How does a binder hold on to a surface that offers acids and bases side by side? On this target, a galectin from the nematode Caenorhabditis remanei, glutamates and an aspartate sit among arginines and a histidine, with a cluster of aromatic rings close by. A charge that suits one neighbour may repel the next, and a ring needs something flat or greasy to rest on. The binder is an antibody Fv, a VH and a VL domain, each numbered sequentially from its first residue.

Target sequence (it may be one domain of the protein): MFLFFVFFSIFFEIHGKGISYPFSDNKLPRVVVLPQDNEKEPNTFIKEIDLEIGSEIQVVAYYSNRFELEILCSNVLACRPLHISIRPQEDAFVFNSMFQNGLFDIEERRKLVISKLSLFRFNIHIRENGYEVVLNDYWYKFYSHRMDFKLGTQFRVIGLVDVTEYAFFKTPE
Starting binder: VH: EVQLVESGGGLVKPGGSLKLSCAASGFDLRIYSMSWVRQSPEKRLEWVAEVRIFQNKAYYPDTLTGRFTISRDNAKNTLYLEMTSLRSEDTAMYYCASRDSRFEYWGQGTLVTVSA VL: DIVMTQSPSSLAVSVGEKVTMSCRSSQSLLHEDGYSFLFAWFQQKPGQSPKMLIYWAKRRYSGVPDRFTGSGSGTDFTLTISSVQAEDLAVYYCKQRLKGNTFGGGTKLEIK

The predicted pose of the binder on its target:
């Protein structure tokens, strides 16, 4: 049914409950790529957020390589209630949370369904029991809270990605 | 607040043409898939045209012959349905709708009646 | 090409009774991601446009009363109204959007 390709071995990192690893250094061009005129730098997009049940984050963007969408606890706390990594080399969306000890938990994976250099719309809805993550108008994933989402104070999009539009909504329940 | 308002329906003879409009407010129709759905006098619902998010490519059910053309004008935030070679079986209430799997906004509809 | 079959075509019940209605698709509505069912329930009251009740088979749309429950998976889906109210008089439609869009033929709920 599904096949593993050789290109997974180049960028494959072992992830699991006992080996849930933090960000891999693969795919940031800073070290692996020699300085050239066409070298690309990762972009960072950050917004302060005040989350409650019924909050919604909307992003319109396009990407050229790996990037992440994350909810961050604060400048001084290392936790990330939500971590979504878009990994074209692994053909995957990877969902996780980072606890205050700086460690990720068990990954939840989905097949990648967005193409490079094409606009997409990402919506993240805060529900009582988790996040409803919606891509465009045809794909969704529910991700249960693994920690108190109210610890999240910032939303970040980081990597080889260009955010063209951003909106934050609070929808009454 | 999201609103979709259809217009352009009316009485037309078989073989005639109509162009329906759907004015959107409260959201940017460019970043959503948009559809036309019709409801027959027998209350059956049928989608008749769709344009997908970020694309201008149109999709139609196999049962329609290409007599219908969906388009959008992003500057006016308006969706269109051009109907030609109309037949009596095209008589229906025509709704425009956004096609977010979580959000479906529907207009009030515009009536098209095709009769001799 | 996905056929949606609703049953029954109509039913009449008294206020306070429990109602179930069914929708069957000719093929699985599971998205290629292995988790998402691209299936929804709509309510159309007399003289109104359709309104969403349930999305992704089980999720209640905002403002929809708790008495409405969606269930099912794969090809078989059920809408349940735990205690019918007078304002629930409507036609109920199911819809798939895995391949194009297809509506069921509707279930007319009458109060009595």
């Amino acid at each position: 049914m599904f096949l593993f390709f050789v290109f997974f071995s180049i960028f494959f990192e072992i992830h699991g409950k006992g080996i849930s690893y933090p960000f891999s250094d693969n795919k940031l061009p800073r070290v692996v790529v020699l300085p050239q005129d066409n070298e690309k730098e990762p972009n960072t997009f950050i917004k302060e957020i005040d989350l409650e049940i019924g909050s919604e984050i909307q992003v319109v963007a396009y990407y050229s390589n790996r990037f992440e969408l994350e909810i961050l606890c604060s400048n001084v706390l290392a936790c990330r209630p939500l971590h979504i990594s878009i990994r074209p080399q692994e053909d995957a969306f990877v969902f996780n949370s980072m606890f205050q000890n700086g460690l990720f938990d068990i990954e939840e994976r989905r097949k990648l369904v967005i193409s490079k250099l094409s606009l997409f719309r990402f919506n993240i809805h805060i529900r009582e029991n988790g996040y409803e993550v919606v891509l465009n108008d045809y794909w969704y994933k529910f991700y249960s809270h693994r920690m108190d989402f109210k610890l999240g104070t910032q939303f970040r999009v980081i990597g080889l990605v260009d955010v063209t539009e951003y909106a934050f909504f609070k929808t009454p329940e | 607040e999201v609103q979709l308002v259809e217009s352009g329906g009316g009485l037309v003879k078989p073989g005639g043409s109509l162009k329906l409009s759907c004015a959107a407010s409260g959201f940017d129709l460019r970043i959503y898939s948009m559809s036309w759905v019709r409801q027959s006098p027998e209350k059956r619902l049928e989608w008749v045209a769709e344009v997908r998010i970020f694309q201008n490519k149109a999709y139609y059910p196999d049962t329609l012959t290409g007599r219908f053309t969906i388009s959008r004008d992003n500057a006016k935030n308006t969706l269109y349905l051009e109907m030609t070679s109309l037949r009596s079986e095209d008589t229906a209430m025509y709704y425009c709708a956004s096609r977010d799997s979580r959000f479906e906004y529907w207009g009030q509809g515009t009536l098209v009646t095709v009769s001799a | 090409d996905i056929v949606m079959t609703q049953s029954p075509s109509s039913l009449a019940v008294s206020v306070g009774e429990k109602v179930t209605m069914s929708c069957r698709s000719s093929q699985s509505l599971l998205h290629e991601d292995g988790y998402s069912f691209l299936f929804a329930w709509f309510q159309q009251k007399p003289g109104q446009s359709p309104k969403m009740l349930i999305y992704w088979a089980k999720r209640r749309y905002s403002g929809v009363p708790d008495r409405f429950t969606g269930s099912g998976s794969g090809t078989d889906f059920t809408l349940t109204i735990s205690s019918v109210q007078a304002e629930d008089l409507a036609v109920y439609y199911c819809k798939q959007r895995l391949k194009g869009n297809t509506f069921g033929g509707g279930t007319k709920l009458e109060i009595k």

Every structure and every verdict below is calculated, not measured, and whether any of these designs really binds is unknown.

At the outset, VH reaches target residues Glu56, Arg121, His125 and Asp137, while VL covers Trp139, Tyr140 and Glu132. Each design below edits the working design, meaning the best one so far by prediction.

Problem: VH Arg30 lies in CDR-H1 and forms a salt bridge with the target's Glu165. The edit is VH Arg30Glu. True or false: this variant is predicted to bind the target less tightly than the starting binder does.

Solution: False; it is predicted to bind more tightly, and the edit is carried forward. Glu30 now lies only loosely near target Lys27 and Leu28. The binder shifts, VH Arg99 forms a salt bridge with target Glu56, and VH Ser101 hydrogen-bonds to target Asp137. VH Arg102 gives up its own salt bridge with Glu56. The new contacts in CDR-H3 may repay the lost one, though this is only an inference.

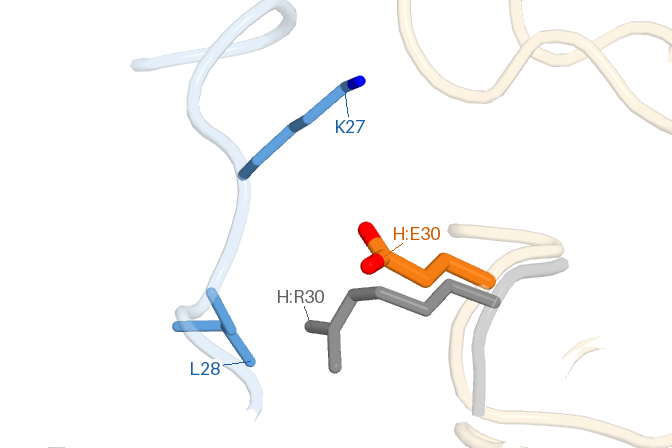
VH Arg30Glu, with the old side chain in gray, the new one in orange and target residues Lys27 and Leu28 in blue. Here and below, any dashes link polar atoms that lie close in one sampled model; only those that persist from model to model count as bonds in the text.

Problem: VH Ile31, next along CDR-H1, uses its backbone to hydrogen-bond to target Arg121. The edit is VH Ile31Thr. Does it weaken the predicted interaction between the binder and the target?

Solution: Yes, the predicted interaction weakens greatly, and the working design keeps Ile31. The model finds no placement of this variant that can be trusted, so its contacts cannot explain the result. What is certain is that threonine is smaller and more polar than isoleucine, and that loss of greasy bulk may matter.

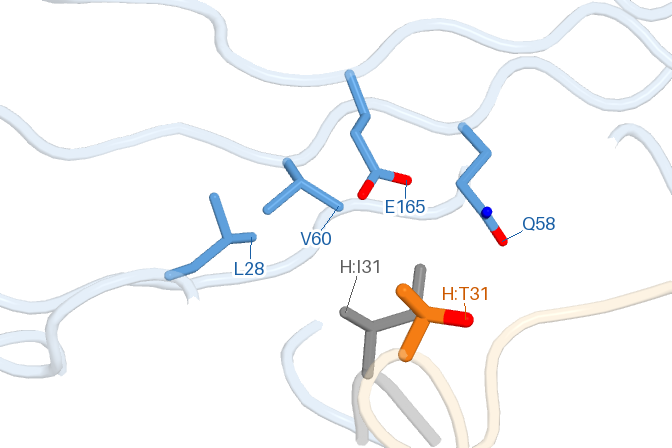
VH Ile31Thr laid onto the earlier design's pose, with target residues Leu28, Gln58, Val60 and Glu165.

Problem: Two edits come together, VH Glu30Tyr + VL His31Tyr. VH Glu30 has only its loose contact with target Lys27 and Leu28; VL His31, in CDR-L1, rests on target Tyr140. Label the double variant as gain, loss or neutral with respect to predicted binding.

Solution: Gain, and both edits are carried forward. VH Tyr30 makes only slight contact with target Leu119. VL Tyr31 packs against target Trp139 and Tyr140, and its side chain hydrogen-bonds to the backbone of Tyr140. An aromatic ring plausibly suits this aromatic patch, but the edits were never separated, so neither can claim the credit.

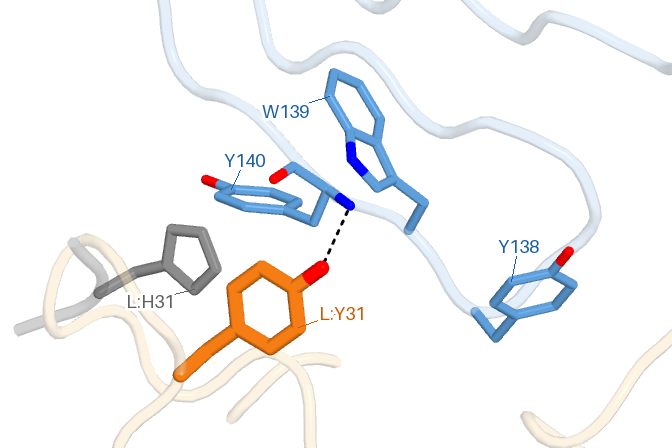
VL His31Tyr, one of the paired edits, beside target residues Tyr138, Trp139 and Tyr140.

Problem: VH Asp100, in CDR-H3, forms a salt bridge with target Arg121 but also packs against target Asp137, an acid like itself. The edit is VH Asp100Arg. True or false: the variant is predicted to bind less tightly than the working design does.

Solution: False; tighter binding is predicted, and Arg100 joins the working design. It forms a salt bridge with target Glu56, hydrogen-bonds to Gln58 and packs on Phe169. VH Tyr32 loses its contacts with Gln58 and Arg121, while VH Ser101 gains a hydrogen bond to His125. The likely reason is charge: a positive side chain can pair with Glu56.

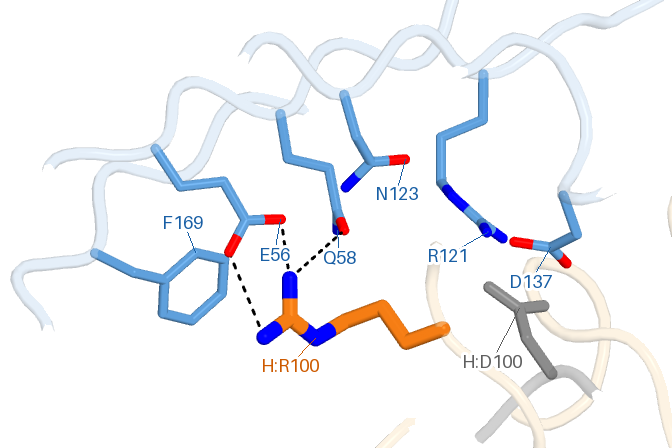
VH Asp100Arg, the old binder laid onto the new pose, with target residues Glu56, Gln58, Arg121, Asn123, Asp137 and Phe169.

Problem: VH Arg99, the neighbour of Arg100, packs against target Asp137. The edit is VH Arg99Leu. Does it weaken the predicted interaction?

Solution: Yes, it is predicted to weaken it severely, so Arg99 stays. Leu99 finds no lasting contact with the target, and the binder shifts. Leucine carries no charge to offer an acid such as Asp137, which may be part of the cost.

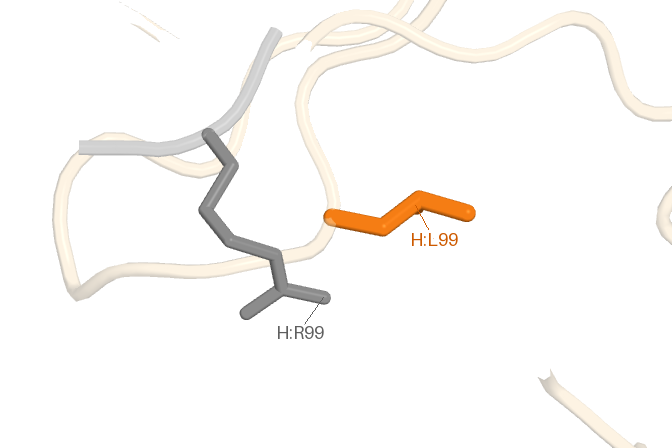
VH Arg99Leu, the old binder laid onto the new pose, with no target residue close enough to be drawn.

Problem: VH Ser33, in CDR-H1, makes only faint contact with target Asp137. The edit is VH Ser33Pro. Label the variant as gain, loss or neutral with respect to predicted binding.

Solution: Loss, and a large one; Ser33 is kept. Yet Pro33 packs against Asp137, and VH Tyr32 regains a hydrogen bond to target Gln58 and packing on Arg121. The contacts look richer, so they do not explain the verdict.

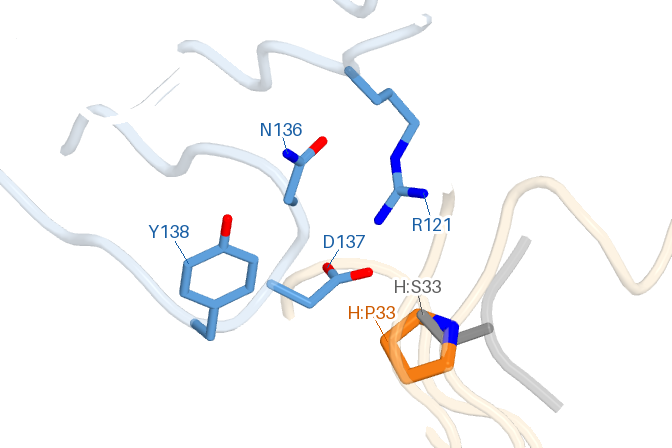
VH Ser33Pro, with target residues Arg121, Asn136, Asp137 and Tyr138.

Problem: VH Ser101, in CDR-H3, packs on target Asn123 and Val134. Its side chain hydrogen-bonds to His125 and its backbone to Asp137. The edit is VH Ser101Thr, which adds one methyl group. True or false: the variant is predicted to bind less tightly than the working design does.

Solution: True, and by a wide margin; Ser101 remains. Thr101 keeps Asn123 and the backbone bond to Asp137, but loses Val134 and the bond to His125. VH Phe103 also leaves His125. The extra bulk may be more than this spot accommodates.

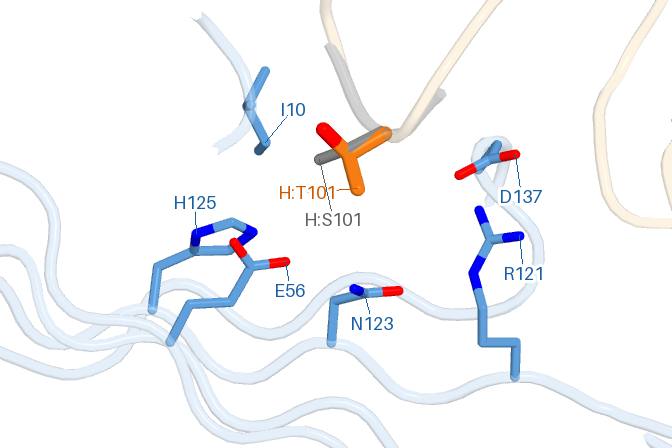
VH Ser101Thr, the old binder laid onto the new pose, with target residues Ile10, Glu56, Arg121, Asn123, His125 and Asp137.

Problem: VL Tyr61, in CDR-L2, has no lasting contact with the target. The edit is VL Tyr61Asp. Does it weaken the predicted interaction?

Solution: No, the predicted interaction tightens, and Asp61 is carried forward. It too makes no lasting contact with the target. The one recorded change is that VL Arg59 now packs on target Phe142, which is too little to explain the gain with confidence.

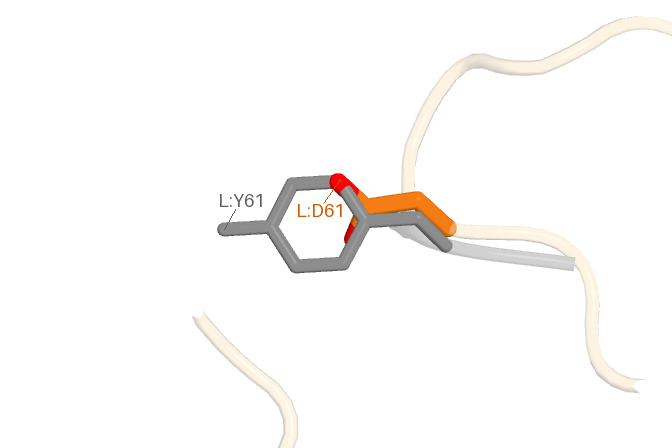
VL Tyr61Asp, the old binder laid onto the new pose, with no target residue close enough to be drawn.

Problem: VH Ile31Thr returns, now in the improved working design, where Ile31 still makes its backbone hydrogen bond to target Arg121. Label this edit as gain, loss or neutral with respect to predicted binding.

Solution: Loss, again a large one, and Ile31 stays. This time the pose can be read, and Thr31 keeps the backbone bond, so that bond is not what fails. VH Ser33 and Glu50 gain contacts with target Tyr138, but VH Arg100 loses both its salt bridge with Glu56 and its packing on Phe169. The smaller, more polar side chain remains the plausible culprit.

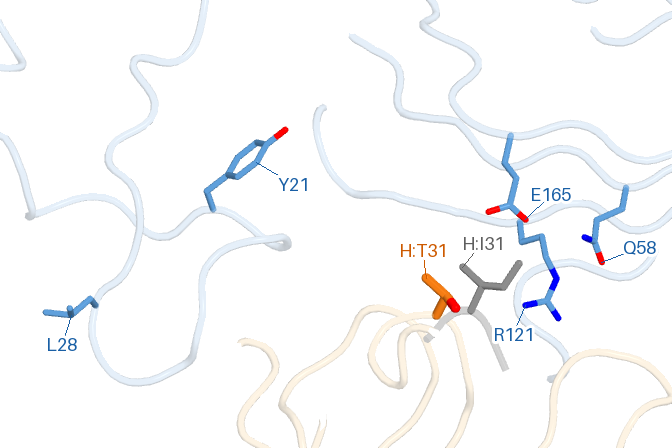
VH Ile31Thr in the later working design, with target residues Tyr21, Leu28, Gln58, Arg121 and Glu165.

Problem: VH Asp28, at the start of CDR-H1, now has no lasting contact with the target. The edit is VH Asp28Arg, a full reversal of charge. True or false: the variant is predicted to bind less tightly than the working design does.

Solution: False; predicted binding is roughly equal, and the working design keeps Asp28. Arg28 makes no lasting contact either. VH Arg100 gains a hydrogen bond to target Gln58, while VH Arg99 loses its packing on Asp137. With nothing nearby to meet it, the charge at position 28 probably counts for little.

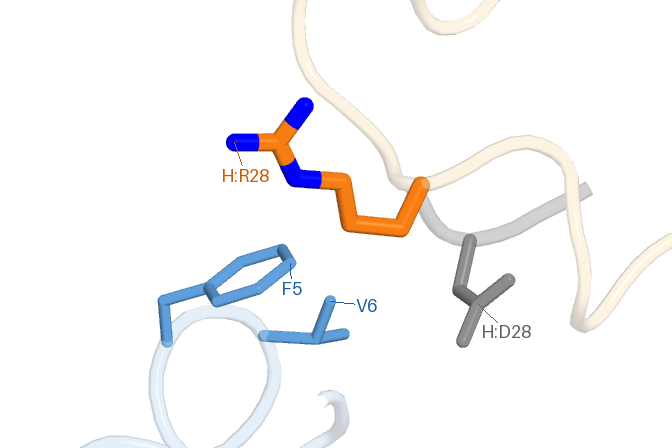
VH Asp28Arg, the old binder laid onto the new pose, with target residues Phe5 and Val6.

Problem: VH Arg99Leu is also tried again in the improved working design, where Arg99 packs against target Asp137. Does the edit weaken the predicted interaction?

Solution: Yes, greatly, and Arg99 stays. Here Leu99 does pack against Asp137, so touching that residue is not enough. VH Arg102 loses contacts with target His125 and Arg127, and VL Trp56 leaves Asp137. The missing positive charge beside an acid is a reason that fits both attempts.

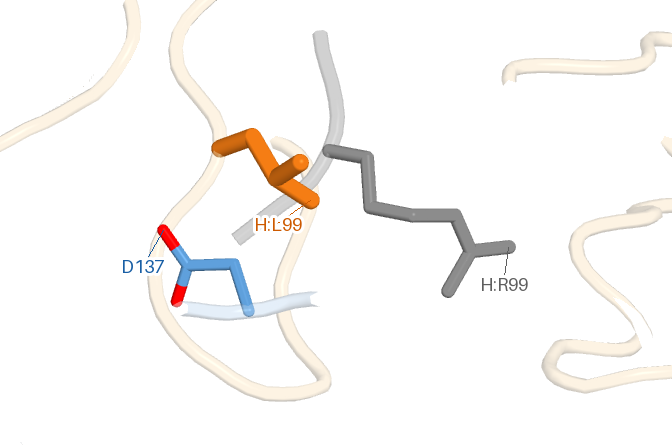
VH Arg99Leu in the later working design, beside target residue Asp137.

Problem: VL Ser36, in CDR-L1, uses its side chain to hydrogen-bond to the backbone of target Tyr140. The edit is VL Ser36Ile. Label the variant as gain, loss or neutral with respect to predicted binding.

Solution: Loss, and a large one; Ser36 is retained. Ile36 has no lasting contact with the target. VL Tyr31 picks up a bond to the Tyr140 backbone, but VH Arg100 loses its salt bridge with Glu56. Isoleucine's side chain cannot hydrogen-bond, which probably accounts for some of the damage.

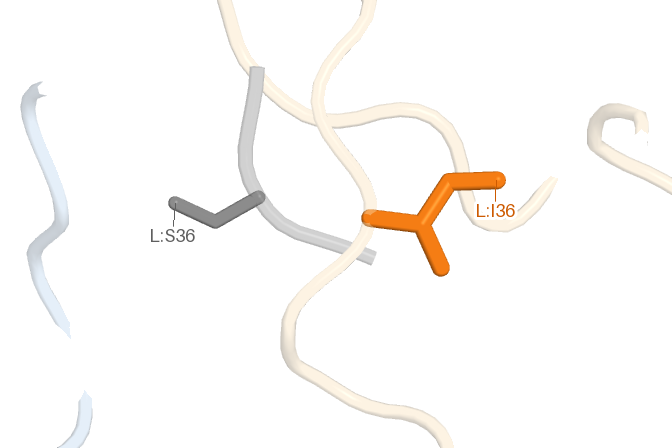
VL Ser36Ile, the old binder laid onto the new pose, with no target residue close enough to be drawn.

Problem: VH Arg100 forms a salt bridge with target Glu56 and packs on Phe169. The edit is VH Arg100Glu. True or false: the variant is predicted to bind less tightly than the working design does.

Solution: True, and by far; Arg100 stays. Glu100 sits near Glu56, acid facing acid, and VH Arg102 loses its salt bridge with target Glu173. Repulsion where there was attraction is the likely reason.

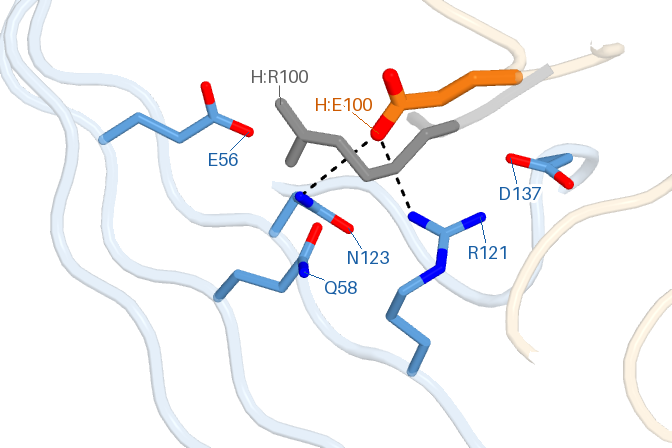
VH Arg100Glu, the old binder laid onto the new pose, with target residues Glu56, Gln58, Arg121, Asn123 and Asp137.

Problem: VL Arg59, in CDR-L2, hydrogen-bonds to target Tyr140 and packs on Tyr140 and Phe142. The edit is VL Arg59Gly, which removes the whole side chain. Does it weaken the predicted interaction?

Solution: No, the predicted interaction is essentially unaffected, and the working design keeps Arg59. Gly59 only grazes target Glu132. VL Tyr55 now packs on Tyr140, which may offset what is lost.

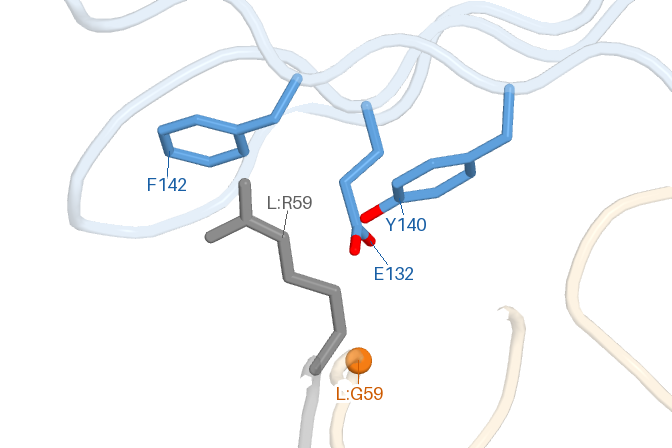
VL Arg59Gly, with target residues Glu132, Tyr140 and Phe142.

The best design overall is therefore the one reached with VL Tyr61Asp. Relative to the start it carries VH Arg30Tyr + VH Asp100Arg + VL His31Tyr + VL Tyr61Asp, and it is predicted to bind far more tightly.

Final binder: VH: EVQLVESGGGLVKPGGSLKLSCAASGFDLYIYSMSWVRQSPEKRLEWVAEVRIFQNKAYYPDTLTGRFTISRDNAKNTLYLEMTSLRSEDTAMYYCASRRSRFEYWGQGTLVTVSA VL: DIVMTQSPSSLAVSVGEKVTMSCRSSQSLLYEDGYSFLFAWFQQKPGQSPKMLIYWAKRRDSGVPDRFTGSGSGTDFTLTISSVQAEDLAVYYCKQRLKGNTFGGGTKLEIK

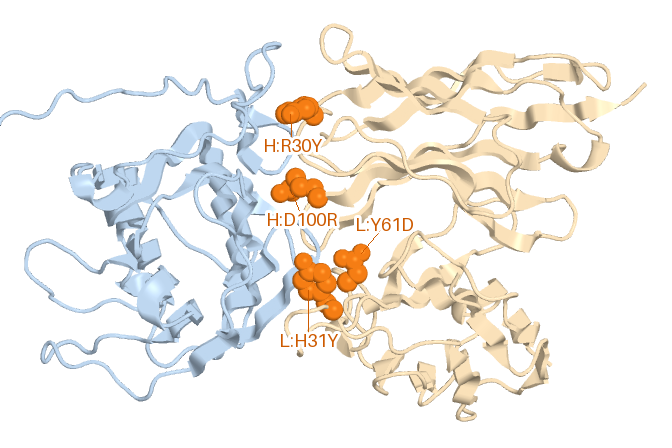
The whole final complex, with the target in pale blue, the binder in pale orange and the side chains that differ from the start as orange spheres.

What, then, does this target want from a binder? The predictions favor a positively charged CDR-H3: arginine at VH 100 to pair with Glu56, where both acids tried fare worse, and arginine at VH 99 beside Asp137, where leucine fails twice. Next to them, VH 101 favors small serine over threonine. In CDR-H1, VH 31 favors greasy isoleucine over threonine, and VH 33 favors serine over proline, for reasons the contacts leave open. On the light chain, VL 36 favors a small side chain that can hydrogen-bond to the Tyr140 backbone, not a greasy one.

Other lessons carry more doubt. Tyrosine at VL 31 suits the Trp139 and Tyr140 patch, but it arrived together with tyrosine at VH 30. Aspartate at VL 61 is favored without a visible cause. VH 28 and VL 59 look tolerant of the edits tried. What to avoid, by these predictions, is an acid facing Glu56, the loss of either CDR-H3 arginine, and added bulk at VH 101.